Reshaping a minibinder against a DUF6894 protein

The surface this binder covers is built from a helix, neighbouring strands and a loop, with hydrophobic side chains in the middle and mostly acidic ones around the edge. It belongs to a DUF6894 domain-containing protein from the Rhizobium/Agrobacterium group. The binder, a 64-residue miniprotein, starts out meeting it mainly through its third helix.

Target sequence: MEQTRPKYFFHIRRNDVFEEDLEGIDLASPEQAREEAVAAAREIVAEGIRRGDPADGATFEIMTEEGSLVATVPFRSAVGLE

Starting binder: PEKEIREVFRKFRKAMRTSSDPDEVYNDALEYLENNVDLSDKEMEEMSKRLYTKFVIYRRVLYP

Backbone model:
């Protein structure tokens, strides 16, 4: 029974700056949140390469509304560079 | 500027849920930041990256 959907916050750490996600996204599970972050990171890195900025060293830090860290996804890891 | 930025992202999220053209929603939000919010060049660069990151994640979730 899926009466409520958890909200996941896709915070970003970039150049030692923590970019807080204030809105969050309703997703079914932490596994889905991680998978979506991996796919998004791949797309973001690919676009950066196209524009001549291939060194996006950002990391998604995915948290619940309660502040529990459920995943970290370095953008470079998502594309197999780290 | 935080209140204005927060409103841009809130409108962006709402539009992403209802639009048939998520690319246009992203471009409109980006253009709004550039033209209507008083941001330094560095702040604009940072907000642009933040908006793009959210655009990609939202597009995946809402338009699978």
């Amino acid at each position: 029974m899926e009466q409520t959907r958890p909200k996941y916050f896709f915070h970003i750490r970039r150049n030692d700056v923590f970019e807080e996600d204030l809105e969050g996204i309703d997703l079914a599970s932490p596994e889905q949140a991680r998978e979506e972050a991996v796919a998004a990171a791949r797309e973001i890195v690919a676009e950066g390469i196209r524009r001549g900025d291939p060194a996006d060293g950002a990391t998604f830090e995915i948290m619940t509304e309660e502040g529990s860290l459920v995943a970290t996804v370095p953008f470079r890891s998502a594309v197999g560079l780290e | 500027p935080e209140k204005e930025i927060r409103e841009v992202f809130r409108k962006f999220r709402k539009a992403m849920r209802t639009s048939s053209d998520p690319d246009e929603v992203y471009n409109d939000a980006l253009e709004y930041l550039e033209n209507n919010v008083d941001l330094s060049d560095k702040e604009m660069e940072e907000m642009s990256k933040r908006l793009y990151t959210k655009f990609v994640i939202y597009r995946r979730v809402l338009y699978p």

All structures and outcomes here come from comparing computer predictions, and none was measured. Each mutant changes the binder and is judged against the reference, meaning the best design so far.

What does K49→H do? In helix 3 of the binder, K49 sits near another positive charge, the target's R14.

Result: The ranking is essentially unchanged, and the starting design stays the reference. Histidine rests against target R14 and hydrogen bonds to it, but binder R60 loses its packing against target E36, so gains and losses may cancel.

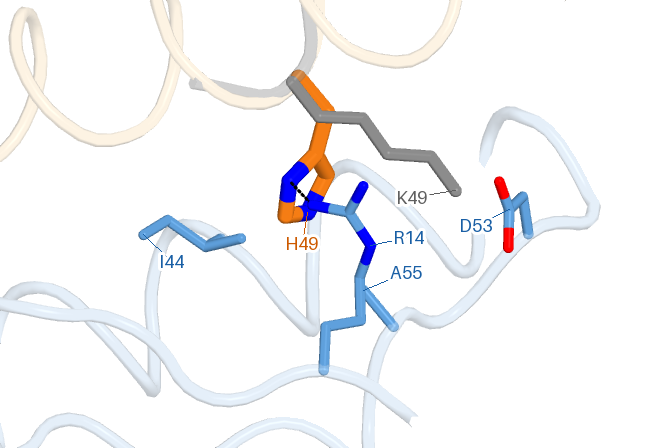
K49→H beside target R14 and D53, with the old side chain gray, the new one orange and target residues blue. In every panel, a dashed line is a polar contact in that particular model; the description keeps to bonds found in a majority of the models.

Can lysine stand in for arginine in R60→K? This helix 3 arginine lies against target E36, A39 and A40 and forms a salt bridge with E36.

Result: The mutant ranks worse. Lysine still touches E36 and A39 but loses A40 and the salt bridge. The charge is the same, so arginine's reach and broad guanidinium group probably matter.

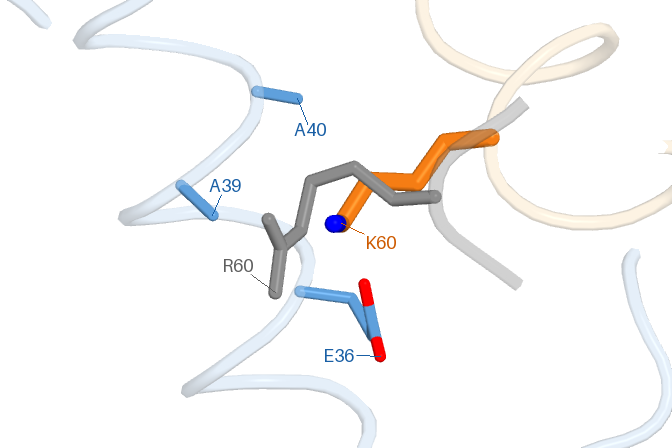
R60→K with target E36, A39 and A40.

What happens with I57→G? I57, also in helix 3, nestles against the target's hydrophobic F10 and I25.

Result: This is expected to be a much weaker binder. The prediction cannot settle on a reliable placement, so there are no new contacts to read. Removing the side chain presumably leaves a hole in the hydrophobic centre, and glycine may also loosen the helix.

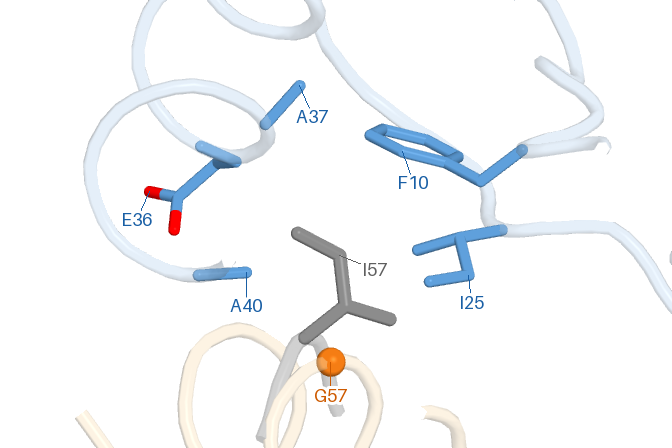
I57→G with target F10, I25 and A40.

How does K49→Q fare? It also removes the binder lysine that sits close to target R14.

Result: It comes out about level with the reference and is not kept. Glutamine only grazes target R14, I44, D53 and A55. Taken with the histidine mutant, this suggests that the neighbouring positive charges cost little.

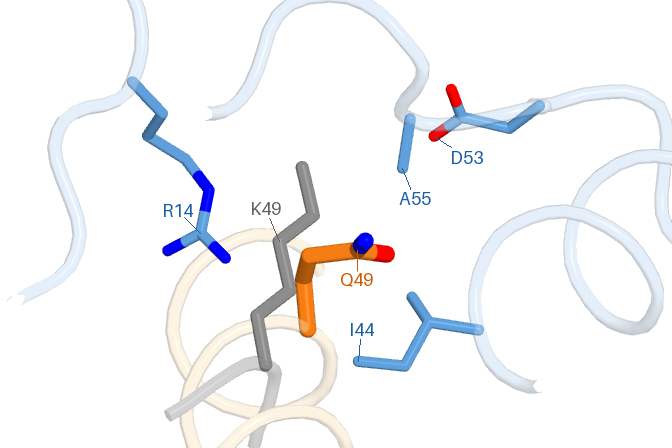
K49→Q with target R14, I44, D53 and A55.

What about R17→K, in binder helix 1? The arginine makes only glancing contact with target D26.

Result: The change is predicted to boost binding greatly, and this mutant becomes the reference. Though near the target's positive K7, the lysine lies against target E23, forms a salt bridge with it and hydrogen bonds to the backbone of G24. Helix 3 adjusts too: binder R50 pairs with target E19, while binder T53 and K54 hydrogen bond to target R14 and the F10 backbone, respectively. Securing the target's loop may seat the whole binder better, despite a few lost contacts.

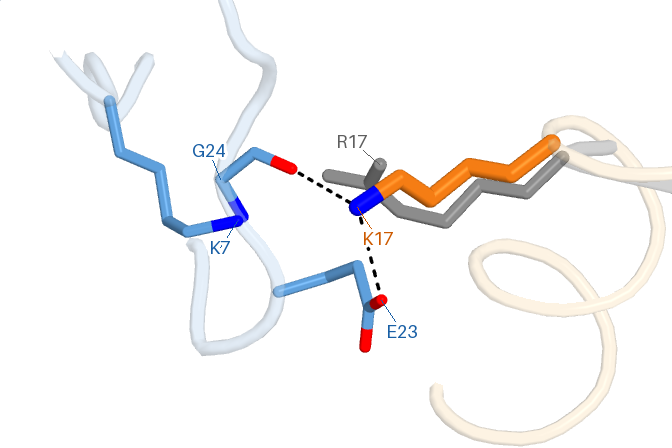
R17→K with target K7, E23 and G24, the old binder laid onto the new pose.

What does the same swap do a turn earlier, as R13→K? Binder R13 leans on target E23.

Result: The mutant comes out behind in the prediction. Lysine keeps that contact and adds a salt bridge to target D21, while binder Y58 loses touch with E23. The contacts do not clearly explain the decline.

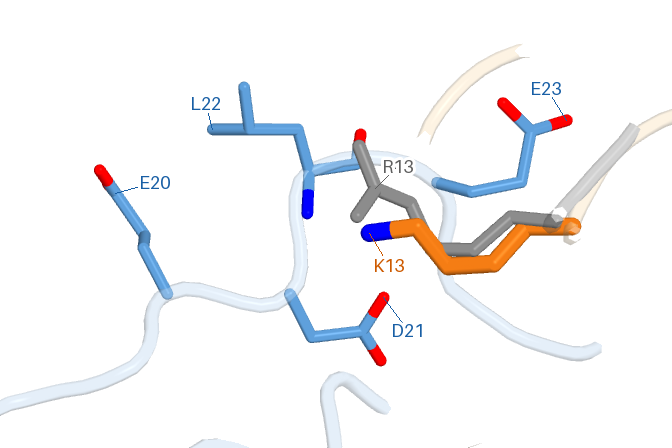
R13→K with target D21, L22 and E23.

Does the charge reversal K14→E matter? K14, in binder helix 1, only brushes target E23.

Result: It is predicted to diminish binding. Glutamate finds no lasting partner, and binder K17 loses its packing on target E23 and its hydrogen bond to G24. A negative charge near this acidic loop may unsettle K17's hold.

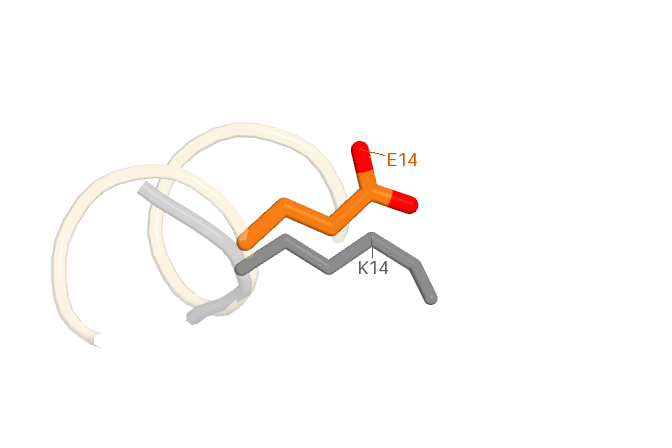
K14→E, the old binder laid onto the new pose, with no target residue close enough to draw.

What comes of R50→N + K54→I + I57→M + R59→E, all in helix 3? R50 and R59 form salt bridges with target E19 and E43, respectively. K54 meets target I12 and the F10 backbone, and I57 sits among target F10, E36, A40 and F60.

Result: The combination ranks far worse. The binder shifts, and although M57 still touches target F10 and F60, N50 and I54 hardly reach the target and E59 disengages. Binder R60 also loses its salt bridge. Stripping positive charge from a face that meets acidic residues is a plausible cause, though no change is isolated.

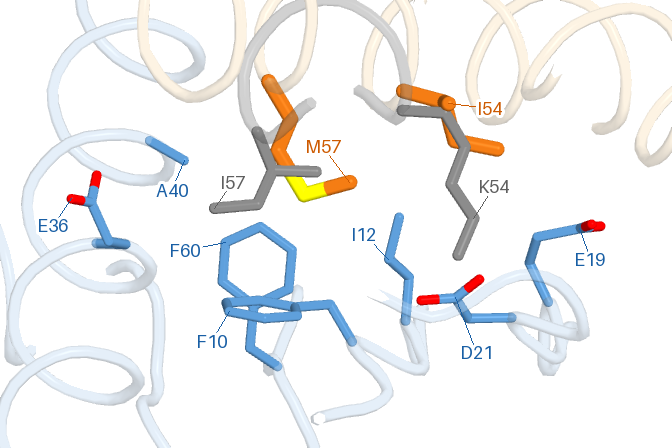
I57→M and K54→I with target F10, I12, E19 and F60.

How do larger aromatics fare in K14→Y + Y52→W + T53→W + L62→F? K14 and L62 skim target E23 and I25, respectively. In helix 3, Y52 covers target I44 and E47, while T53 touches target I12, I44, F60 and F75 and hydrogen bonds to R14.

Result: A weaker binder is expected. W53 spreads across the hydrophobic patch, but W52 loses target I44, and neither Y14 nor F62 holds a contact. Binder K17 also lets go of target E23. The added bulk may disturb the fit elsewhere.

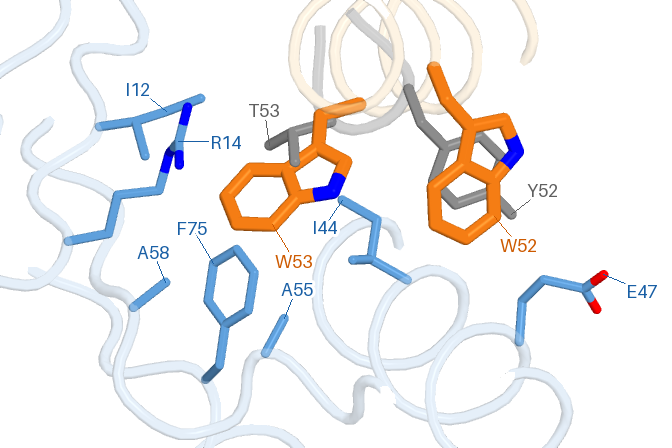
T53→W and Y52→W with target I12, R14, I44, E47 and F75.

What is the effect of R50→K alone? Binder R50 lies along target E19 and forms a salt bridge with it.

Result: This mutant falls far behind in the prediction. Lysine touches E19 without the salt bridge, the binder moves, and its K17 parts from target E23. In this reference, arginine's reach seems to help hold the binder in position.

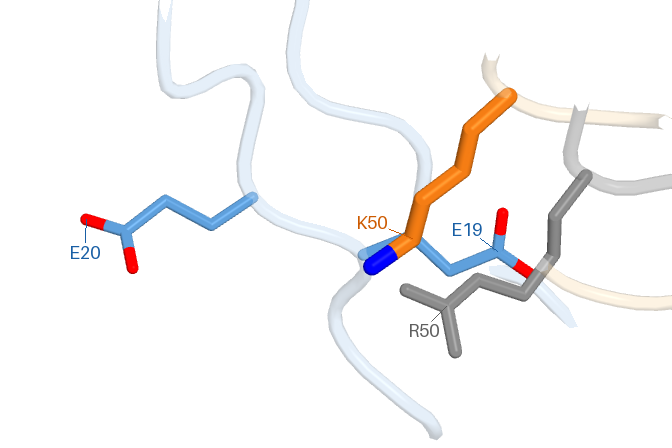
R50→K with target E19 and E20.

What follows from R13→K + K49→R + T53→I + L62→F? R13 rests on target E23, K49 just reaches target R14 and D53, and L62 skims target I25. T53 sits in the hydrophobic patch and hydrogen bonds to target R14.

Result: The mutant ranks far better and becomes the reference, with K17 carried along. In a shifted pose, K13 hydrogen bonds to the backbone of target E23 and G24, while K17 gives up E23. R49 lies against target R14 and pairs with E19, I53 fits against target I12, I44 and F60, and F62 settles on target I25. Better hydrophobic matching and a new hold on the loop are plausible reasons, but no single change can take the credit. Notably, R13→K ranked worse alone.

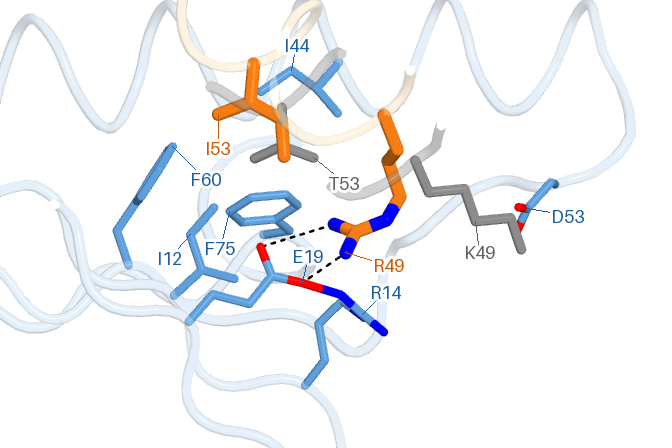
T53→I and K49→R with target I12, R14, E19, I44 and F60.

Where does K13→I + K54→R + Y58→G + R60→A land? K13 bonds to the target loop's backbone, K54 pairs with target D21 and E23, Y58 covers target I25, and R60 pairs with target E36.

Result: It is predicted to diminish binding sharply. R54 keeps a salt bridge to target D21, but I13 loses the backbone hydrogen bonds, G58 leaves target I25, and A60 scarcely reaches target E36. Several losses probably add up.

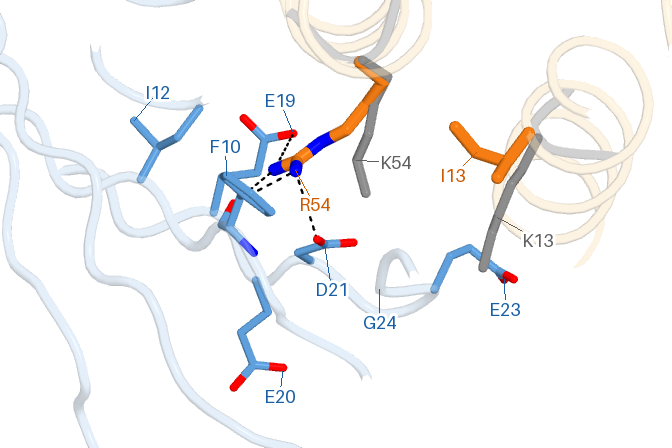
K54→R and K13→I with target F10, D21, E23 and G24.

And K13→Q + Y52→R + R60→N + V61→E? K13 holds the target loop, Y52 lies on target I44 and E47, R60 meets target E36 and A39, and V61, late in helix 3, touches target I25, L27 and E36.

Result: The prediction puts this mutant far behind. The pose moves, with R52 forming salt bridges to target E43 and E47, and E61 to target R5. However, Q13 detaches, N60 makes only faint contact, and E61 sits near the like-charged target E36. The new ion pairs apparently cannot replace the lost packing and hydrogen bonds.

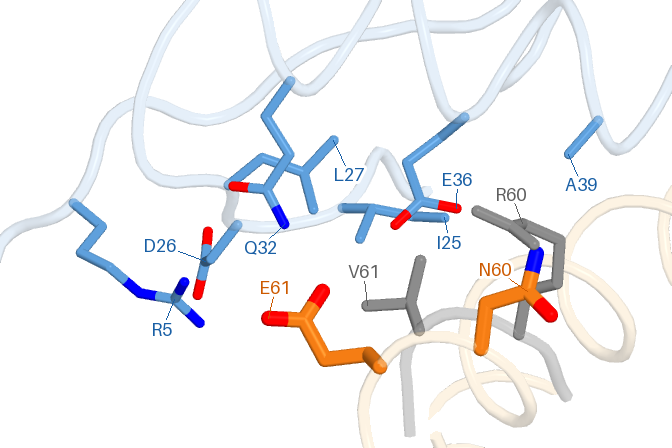
V61→E and R60→N with target R5, I25, L27, E36 and A39.

How does R6→M + R49→E + I57→R + R59→W compare? R6, in helix 1, touches target L22. R49 and R59 pair with target E19 and E43, respectively, and I57 presses on target F10 and F60.

Result: It is expected to be a far weaker binder. M6 keeps the L22 contact, but both salt bridges disappear and E49 lies near the target's acidic D53. R57 hydrogen bonds to the target F10 backbone, yet brings a charge into the hydrophobic centre, which is probably costly.

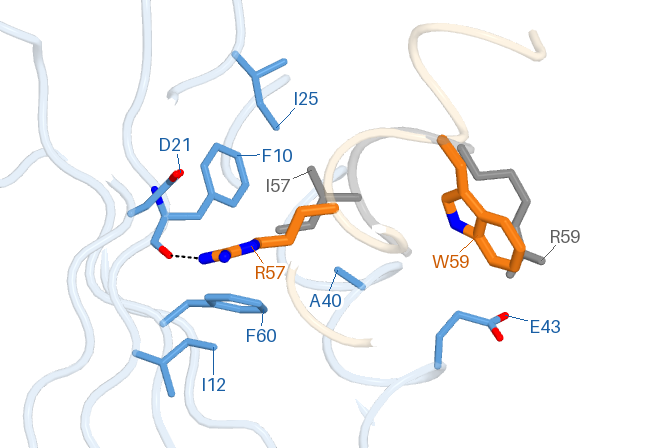
I57→R and R59→W with target F10, D21, E43 and F60.

What does F12→H + R50→L + I53→T + F62→Y do? F12, in helix 1, has no regular target partner, and R50 now only grazes target E19. I53 meets target I12, I44 and F60, and F62 meets target I25.

Result: It ranks far worse, which the contacts explain poorly. T53 and Y62 keep the same partners, H12 and L50 engage little or not at all, and binder R49 loses its salt bridge to target E19. More polar side chains might weaken the interface or the binder's own core.

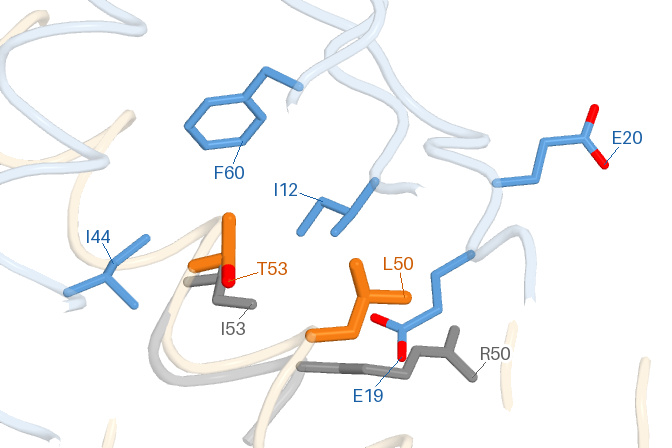
I53→T and R50→L with target I12, E19, I44 and F60.

What happens with E46→K? This helix 3 glutamate forms a salt bridge with target R14 while lying near the target's acidic E19.

Result: The mutant comes out behind in the prediction. Lysine makes no stable contact, and binder R49 loses its pairing with E19. E46 likely supports a network of alternating charges across the interface.

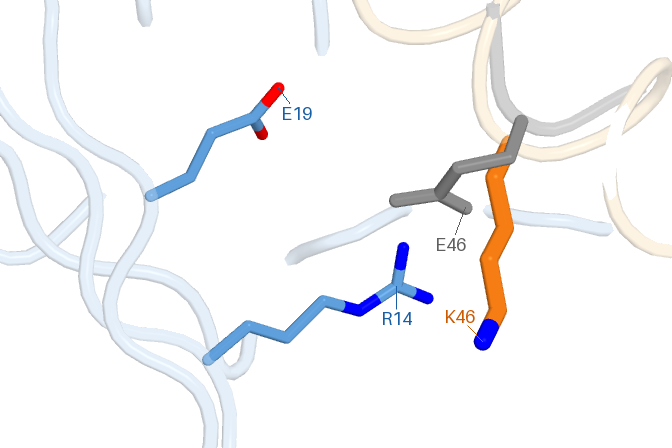
E46→K with target R14 and E19.

Does K3→E make a difference? K3, early in binder helix 1, has no persistent contact with the target.

Result: The ranking holds about steady, and the reference stays. Glutamate does not engage the target either, so the position is probably too remote to matter.

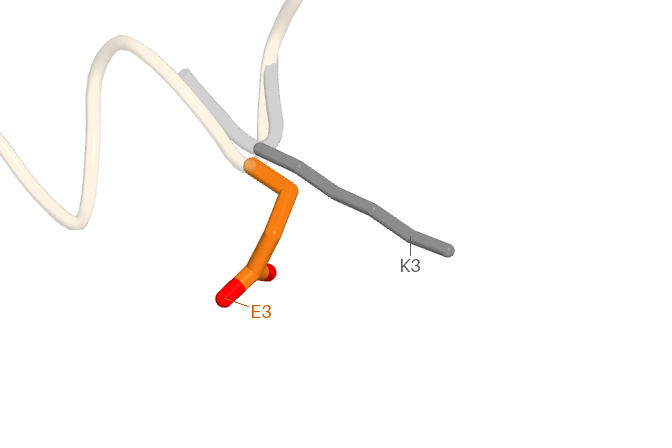
K3→E, with no target residue close enough to draw.

What does K14→E do in the current reference? Here binder K14 has no consistent target contact.

Result: The two designs rank about the same, so the change is not kept. E14 also stays clear of the target. Its earlier penalty may have depended on binder K17's hold on target E23, which this pose no longer uses.

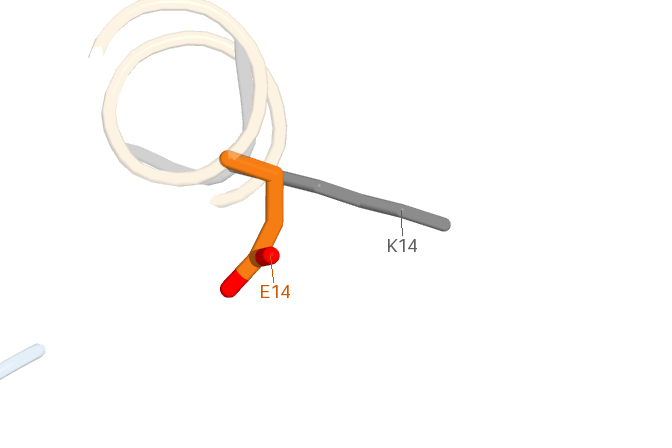
K14→E, with no target residue within drawing range.

The best design overall carries R13→K + R17→K + K49→R + T53→I + L62→F. It ranks far better than the start, and its interface is predicted with confidence.

Final binder: PEKEIREVFRKFKKAMKTSSDPDEVYNDALEYLENNVDLSDKEMEEMSRRLYIKFVIYRRVFYP

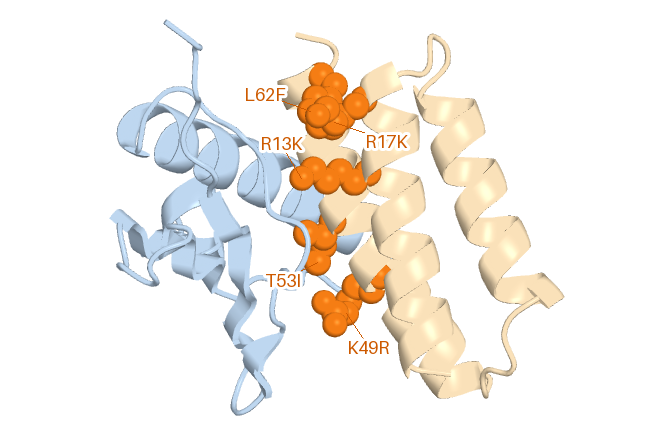
The final complex, with the target pale blue, the binder pale orange and side chains that differ from the start as orange spheres.

The predictions favor a hydrophobic stripe along binder helix 3. Aliphatic I53, V56, I57 and V61 cover target F10, I12, I25, L27, A40, I44 and F60, flanked by the binder's aromatic Y52, Y58 and F62. Around the stripe they favor matched charges: binder R49 with target E19, K54 with target D21 and E23, R59 with target E43, R60 with target E36, and E46 with target R14. From helix 1, they favor a lysine that reaches the backbone around target G24, from position 13 or 17 depending on the pose.

They disfavor glycine at binder position 57, lysine at 46 or 60 and, on evidence from combined changes only, charges within the stripe. They also argue against treating arginine and lysine as interchangeable: on this surface, that swap can move a design a long way in either direction.